# Editing a nanobody against a Maricaulis STAS/SEC14 domain protein

The target is a STAS/SEC14 domain-containing protein from an unclassified Maricaulis.

Target sequence: MTYTVAYQSAHRSAELTHHEKVDLQEIHESRKELARVANANSTRGALINILDSEIVAAPVDIIDNVRGLIEELKPGCRLAFVAVPEAQEVISMVVTTVAHGHGAKVMGFADLDEARSWIRGASRPA

Starting nanobody, numbered sequentially: EVQLVESGGGLVQAGGSLRLSCVASGITLENDLLAWYRQPPGNERDWVATIFRDKTWYADSVKGRFTVSRDNAKNTLYLQMNSLEPEDTATYYCWDYDHKIWGQGTLVTVSS

Structure prediction before any mutation:
């Protein structure tokens, strides 16, 4: 396993950090753990940090996983992705397709501090 | 009966262009999440491009060369492929995420 999930009380978030290559098995396992931690602590948001990792799963499988995650999270919980520029195309597709179908509060970011600020209630970037 | 049927594949020289079509029947494509995938000989199926409403996304290997589009009046998904390279040789499939249906595929062969 090359991921960690931690409750971050200062940010009111459950934070998942991936390392190295991230396959579909890791995505499935880590998203279950992320939902568990977020719900157990009634967090304002959940954050997926992929700044130091490469996603090797097909985009459609990522969309399915994220839709499942949103259904497991408590209503109103914000979901943030933090990714390097090279991954932003895929993240944009996931966010757009998931948010449109569910009206969910899902956003992509390139900066961890911006994502944490948004989870706490800041306005989303333009 | 719901069907997706691809066409427009063929043999083309490197540097050339092709336009693939994916015609839907039994469903309306307008609001669906639609994608093109390709399967190179002896390899797994790779994502190429996605269109959802007015937004499009591309794999790095095709960005700037391929354009995905949709004609709602013709209920047809398109893939315009320019500056083709031998590495683009594959069977190309359209995919409708919302209905979970693949087309049968159309072969594109790019010769050097």
């Amino acid at each position: 396993m090359t991921y960690t999930v931690a409750y971050q009380s200062a940010h009111r978030s459950a934070e998942l950090t991936h390392h190295e290559k991230v396959d579909l098995q890791e995505i499935h396992e880590s998203r279950k753990e992320l939902a568990r931690v977020a719900n157990a602590n009634s967090t304002r948001g959940a954050l997926i940090n992929i700044l130091d990792s490469e996603i090797v799963a097909a985009p459609v499988d990522i969309i399915d996983n994220v839709r499942g995650l949103i259904e497991e999270l408590k209503p109103g919980c914000r979901l943030a992705f933090v990714a390097v520029p090279e991954a932003q195309e895929v993240i944009s597709m996931v966010v757009t397709t998931v948010a449109h179908g569910h009206g969910a509060k899902v956003m992509g970011f390139a900066d961890l501090d911006e994502a944490r600020s948004w989870i706490r209630g800041a306005s989303r970037p333009a | 009966e719901v069907q997706l049927v691809e066409s427009g594949g063929g043999l083309v020289q490197a540097g050339g262009s092709l336009r693939l079509s994916c015609v839907a029947s039994g469903i309306t494509l307008e609001n669906d999440l639609l994608a093109w995938y390709r399967q190179p000989p002896g390899n797994e199926r790779d994502w190429v491009a996605t269109i959802f409403r007015d937004k499009t996304w591309y794999a790095d290997s095709v960005k700037g060369r391929f354009t995905v589009s949709r004609d709602n009046a013709k209920n047809t998904l398109y893939l315009q492929m320019n500056s083709l390279e031998p590495e683009d040789t594959a069977t190309y499939y359209c995919w409708d995420y919302d209905h979970k249906i693949w087309g049968q595929g159309t072969l594109v062969t790019v010769s050097s």

Nothing here is measured in a laboratory: every structure and outcome is a computed prediction.

## Tyrosine 97 to aspartate

Problem: Does changing CDR3 tyrosine 97 to aspartate give the binder better affinity?

Solution: Yes, predicted affinity is better, and the edit is kept. Tyr97 lies against target Val60 and Asp64, hydrogen bonding to Asp64 and Arg67. Aspartate instead forms a salt bridge with Arg67, which probably suits that positive side chain better.

Elsewhere, binder Asp98 gains a hydrogen bond to target His100, while binder Phe52 and Arg53 leave target Thr97 and His100, respectively. Binder Lys100 loses its salt bridge to target Asp64 and sits near Arg67.

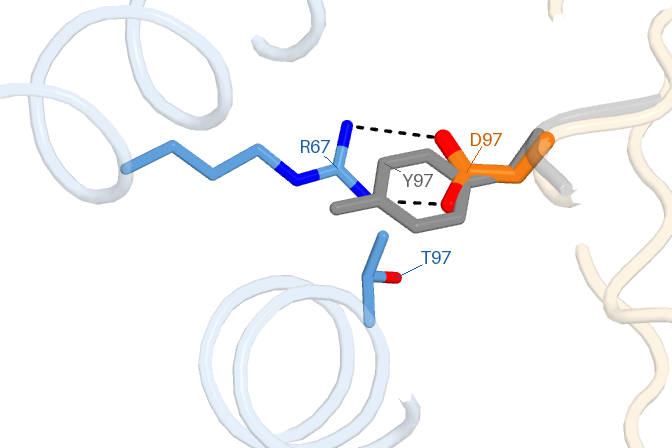
Tyrosine 97 to aspartate, old side chain gray and new orange, with target Arg67 and Thr97 in blue. Only one of the repeated predictions is pictured each time, with dashes for its possible hydrogen bonds; the discussion ignores those that don't recur across predictions.

## Leucine 29 to serine, aspartate 97 to tyrosine

Problem: Does changing leucine 29 to serine and aspartate 97 to tyrosine compromise recognition of the target?

Solution: Yes, predicted recognition suffers greatly. Neither residue at 29 makes lasting contact. In a shifted pose, Tyr97 meets target Ile63, Asp64 and Arg67 but cannot form aspartate's salt bridge. That loss is a plausible cause, though Ser29 may contribute.

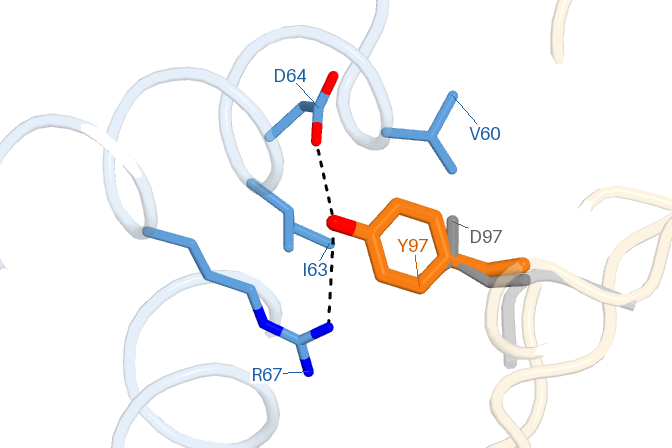
Aspartate 97 to tyrosine, with target Val60, Ile63, Asp64 and Arg67.

## Aspartate 98 to histidine

Problem: Does changing CDR3 aspartate 98 to histidine help or hurt?

Solution: It hurts predicted binding badly. Asp98 touches and hydrogen bonds to target His100, and a carboxylate may partner that ring better than another histidine does. The variant has no reliable pose, so its contacts are unknown.

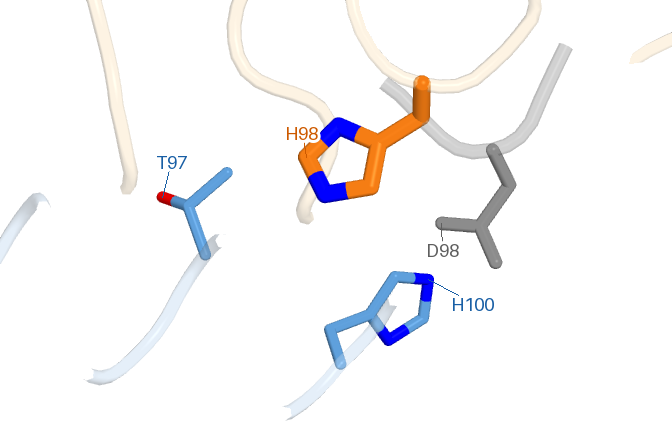
Aspartate 98 to histidine, with target Thr97 and His100.

## Leucine 33 to arginine, tyrosine 58 to alanine

Problem: May I ask whether changing leucine 33 to arginine and tyrosine 58 to alanine reduces the binder's hold?

Solution: Yes, the modelled hold is greatly reduced. Leu33 in CDR1 rests on target Thr97 and His100, while Tyr58 in CDR2 makes a backbone hydrogen bond with target Glu89. A long, charged arginine may fit poorly, but the variant's placement is uncertain and neither edit is isolated.

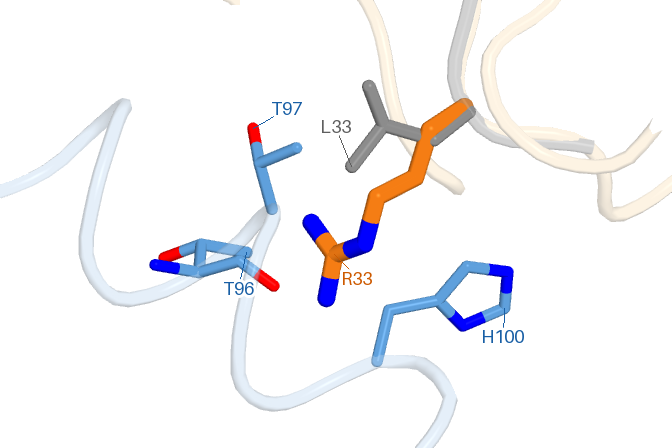
Leucine 33 to arginine, with target Thr96, Thr97 and His100.

## Aspartate 97 to alanine

Problem: Does changing aspartate 97 to alanine give better affinity than the best design so far has?

Solution: No, predicted affinity is far poorer. Alanine's methyl group cannot pair with target Arg67 as aspartate does, which may be why no dependable complex emerges.

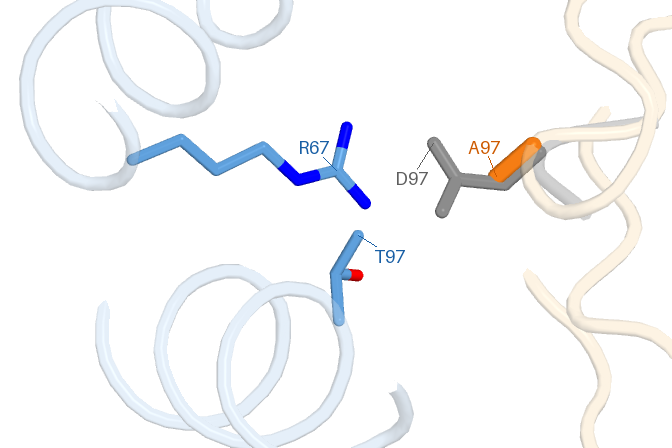
Aspartate 97 to alanine, with target Arg67 and Thr97.

## Threonine 50 to methionine, tyrosine 58 to asparagine

Problem: In CDR2, does changing threonine 50 to methionine and tyrosine 58 to asparagine compromise recognition?

Solution: Yes, computed recognition is severely compromised. Thr50 touches target Met93, and methionine also reaches Val60 and Ile63. But the pose moves: position 58 loses its backbone bond with target Glu89, binder Trp47 leaves target Met93, and binder Trp57 leaves target Ser92. The extra reach apparently fails to repay these losses, which either edit could cause.

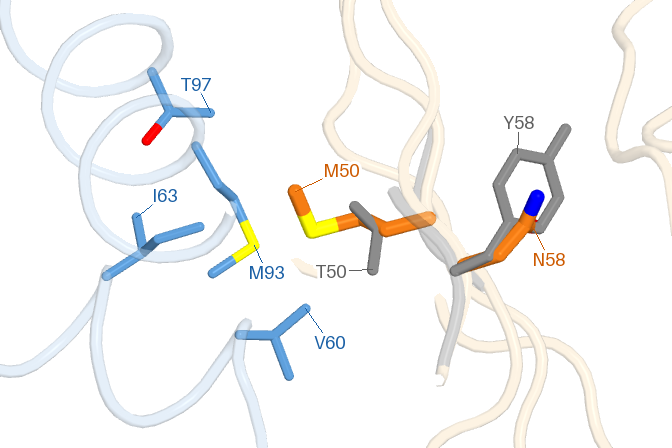
Threonine 50 to methionine and tyrosine 58 to asparagine, with target Val60, Ile63, Met93 and Thr97.

## Asparagine 31 to methionine

Problem: Does changing CDR1 asparagine 31 to methionine help or hurt?

Solution: It hurts predicted binding. Both side chains only graze target His100, so the contacts do not explain the decline.

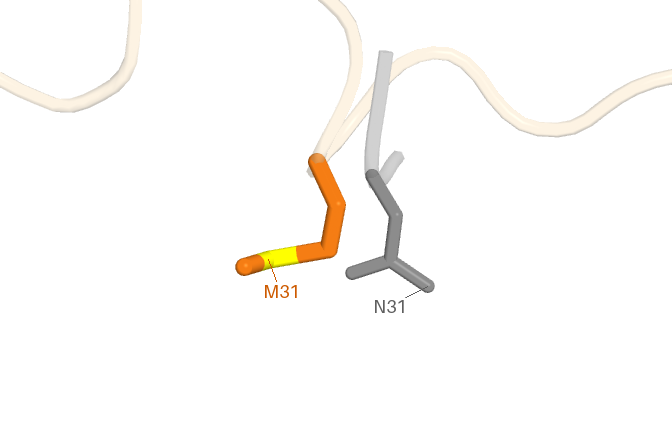
Asparagine 31 to methionine, with no target residue near enough to draw.

## Tryptophan 57 to tyrosine, aspartate 98 to threonine

Problem: Would you say that changing tryptophan 57 to tyrosine and aspartate 98 to threonine loosens the hold?

Solution: Yes, the predicted hold is much weaker. Trp57 in CDR2 spreads across target Glu89, Ser92, Met93 and Thr96 and hydrogen bonds to Ser92. Tyrosine offers a smaller ring, and threonine may forfeit Asp98's bond to target His100. Either could matter, and the new pose is unresolved.

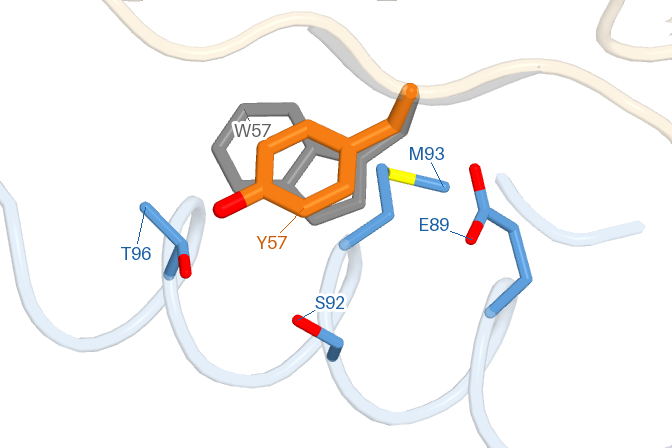
Tryptophan 57 to tyrosine, with target Glu89, Ser92, Met93 and Thr96.

## Tryptophan 57 to serine

Problem: Does changing tryptophan 57 to serine improve affinity?

Solution: No, expected affinity is far poorer, and the binder cannot be placed reliably. Serine is probably too small to replace the broad indole ring that covers the target helix from Glu89 to Thr96.

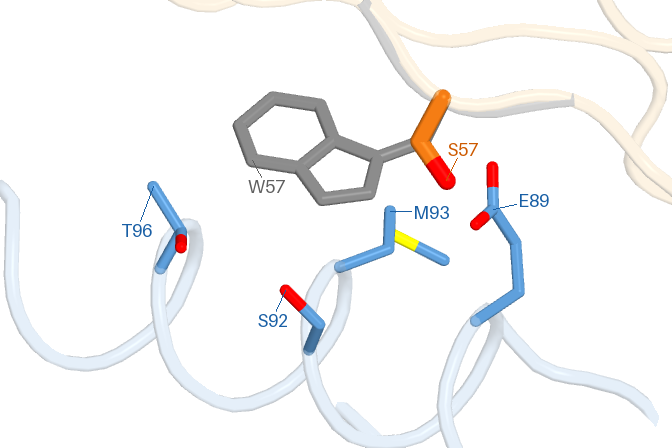
Tryptophan 57 to serine, with target Glu89, Ser92, Met93 and Thr96.

## Threonine 50 to phenylalanine

Problem: Does changing threonine 50 to phenylalanine compromise recognition?

Solution: Yes, predicted recognition falls sharply. Compact Thr50 sits against target Met93, where a rigid ring may lack room. Without a trustworthy new pose, crowding remains an inference.

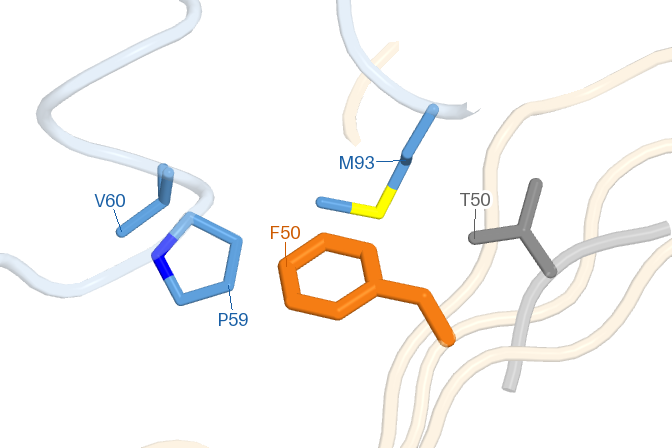
Threonine 50 to phenylalanine, with target Pro59, Val60 and Met93.

## Threonine 50 to leucine, phenylalanine 52 to asparagine

Problem: Does changing threonine 50 to leucine and phenylalanine 52 to asparagine help or hurt?

Solution: It hurts predicted binding greatly and leaves the pose uncertain. Leucine adds bulk beside target Met93, while polar asparagine replaces a ring lying on target Thr96 and His100. Crowding, lost nonpolar contact or both could be responsible.

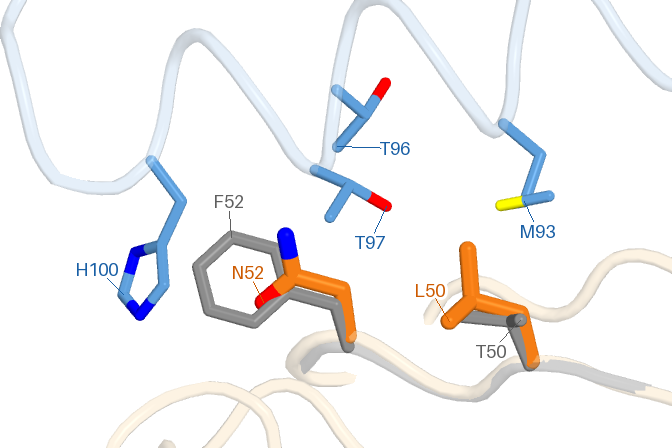
Threonine 50 to leucine and phenylalanine 52 to asparagine, with target Met93, Thr96, Thr97 and His100.

## Lysine 100 to tryptophan

Problem: If I may ask, does changing CDR3 lysine 100 to tryptophan reduce the hold?

Solution: Yes, the computed hold drops steeply. Binder Lys100 sits near the equally positive target Arg67, so removing its charge might look attractive. Yet no convincing complex results, and the contacts do not say why.

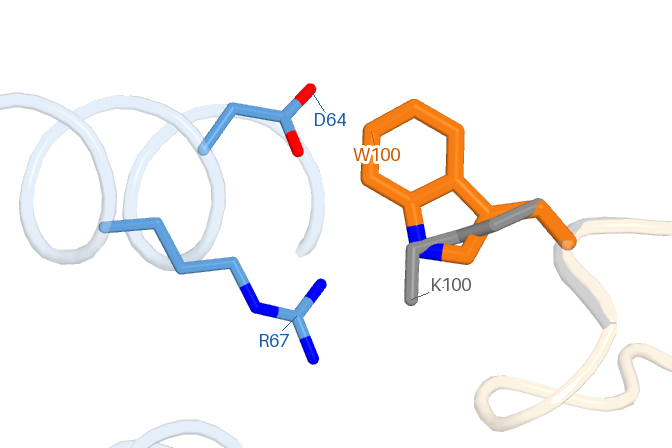
Lysine 100 to tryptophan, with target Asp64 and Arg67.

## Aspartate 97 to glycine

Problem: Does changing aspartate 97 to glycine give better affinity?

Solution: No, predicted affinity is far poorer, with no settled pose. Glycine, like alanine and tyrosine, lacks a negative charge for target Arg67, strengthening the inference that Asp97's salt bridge matters.

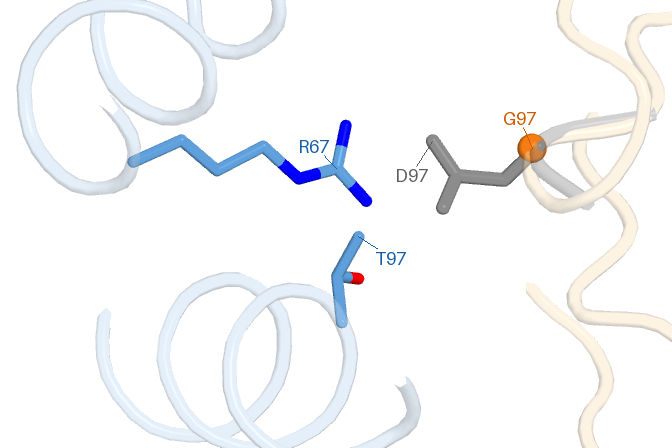
Aspartate 97 to glycine, with target Arg67 and Thr97.

## Leucine 33 to tyrosine, lysine 100 to aspartate

Problem: Does changing leucine 33 to tyrosine and lysine 100 to aspartate compromise recognition?

Solution: Yes, modelled recognition is far worse. Tyrosine may crowd Leu33's place against target Thr97 and His100. Aspartate could attract target Arg67, unlike lysine, but could also repel target Asp64. The new contacts cannot be trusted, and the two effects cannot be separated.

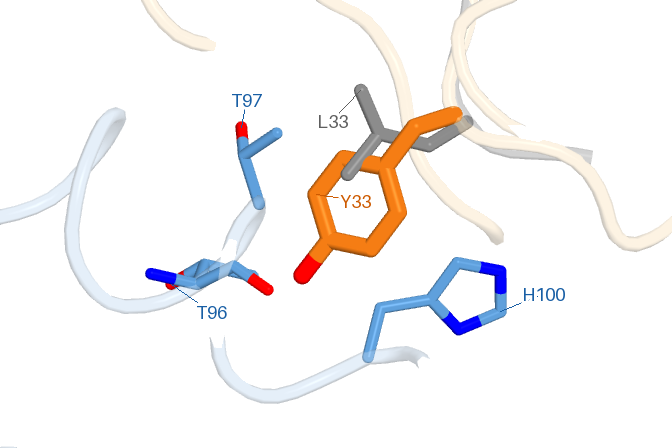
Leucine 33 to tyrosine, with target Thr96, Thr97 and His100.

## Leucine 33 to alanine, threonine 56 to arginine

Problem: Does changing leucine 33 to alanine and threonine 56 to arginine help or hurt?

Solution: It helps predicted binding, and both edits join Asp97 in the best design so far. Where leucine presses on target Thr97 and His100, alanine merely brushes Thr97. Position 56 in CDR2 hardly reaches target Glu89 before or after.

The new contacts lie elsewhere: binder Tyr37 hydrogen bonds to the backbone of target Val60, binder Trp95 meets that valine, and binder Asp97 touches target Thr97. A smaller residue at 33 may let the binder settle closer, though Arg56 could share the credit.

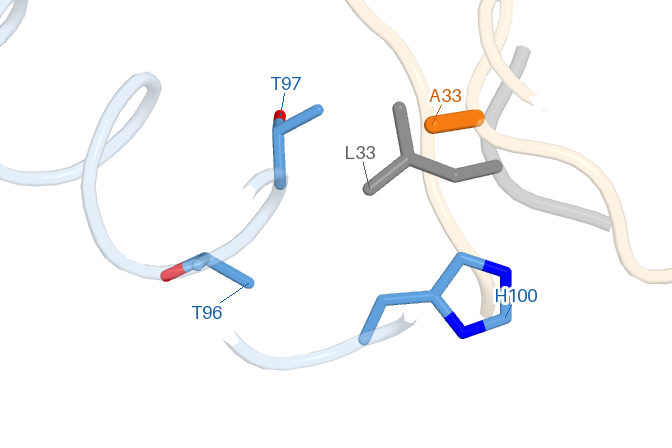
Leucine 33 to alanine, with target Thr96, Thr97 and His100.

## Phenylalanine 52 to leucine

Problem: Would you say that changing CDR2 phenylalanine 52 to leucine reduces the hold?

Solution: No, the predicted hold becomes firmer, and the edit is kept. Both residues lie against target Thr96 and His100, so contacts alone do not explain the gain. Leucine, smaller but still nonpolar, may fit more comfortably.

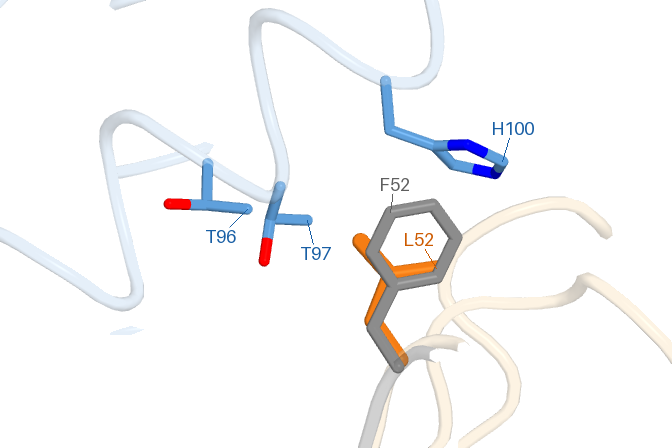
Phenylalanine 52 to leucine, with target Thr96, Thr97 and His100.

## What this target wants from a binder

The best design overall carries Ala33, Leu52, Arg56 and Asp97, and its predicted binding is far better than the starting nanobody's.

Final sequence: EVQLVESGGGLVQAGGSLRLSCVASGITLENDALAWYRQPPGNERDWVATILRDKRWYADSVKGRFTVSRDNAKNTLYLQMNSLEPEDTATYYCWDDDHKIWGQGTLVTVSS

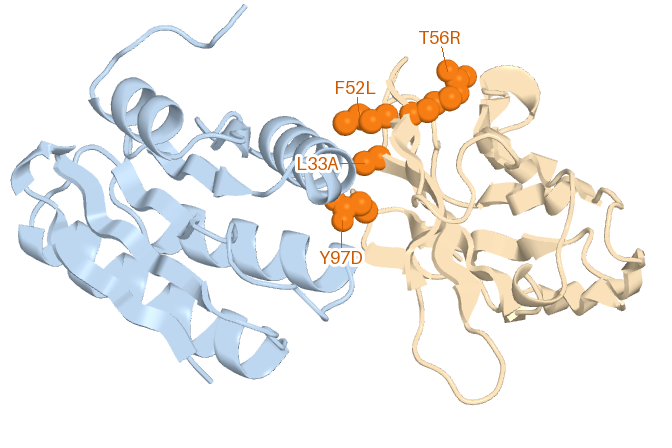
The final complex, target pale blue and binder pale orange, with side chains that differ from the start as orange spheres.

On this mostly helical site, the predictions favor aspartates at binder positions 97 and 98, facing target Arg67 and His100. In CDR2 they favor broad Trp57 across target Glu89 to Thr96, compact Thr50 against target Met93, and a medium nonpolar residue at 52. Small Ala33 is favored in combination with Arg56.

Unedited binder residues complete the modelled interface: Tyr37, Trp95 and Trp102 surround target Val60, Trp47 covers target Pro59, Val90 and Met93, and Lys63 pairs with target Glu89.

The predictions argue against removing either aspartate, shrinking Trp57, enlarging Thr50, or placing methionine at binder 31 or tryptophan at binder 100. Bulk at 33, asparagine at 52 and replacements of Tyr58 also look unfavorable, though that evidence comes only from paired edits.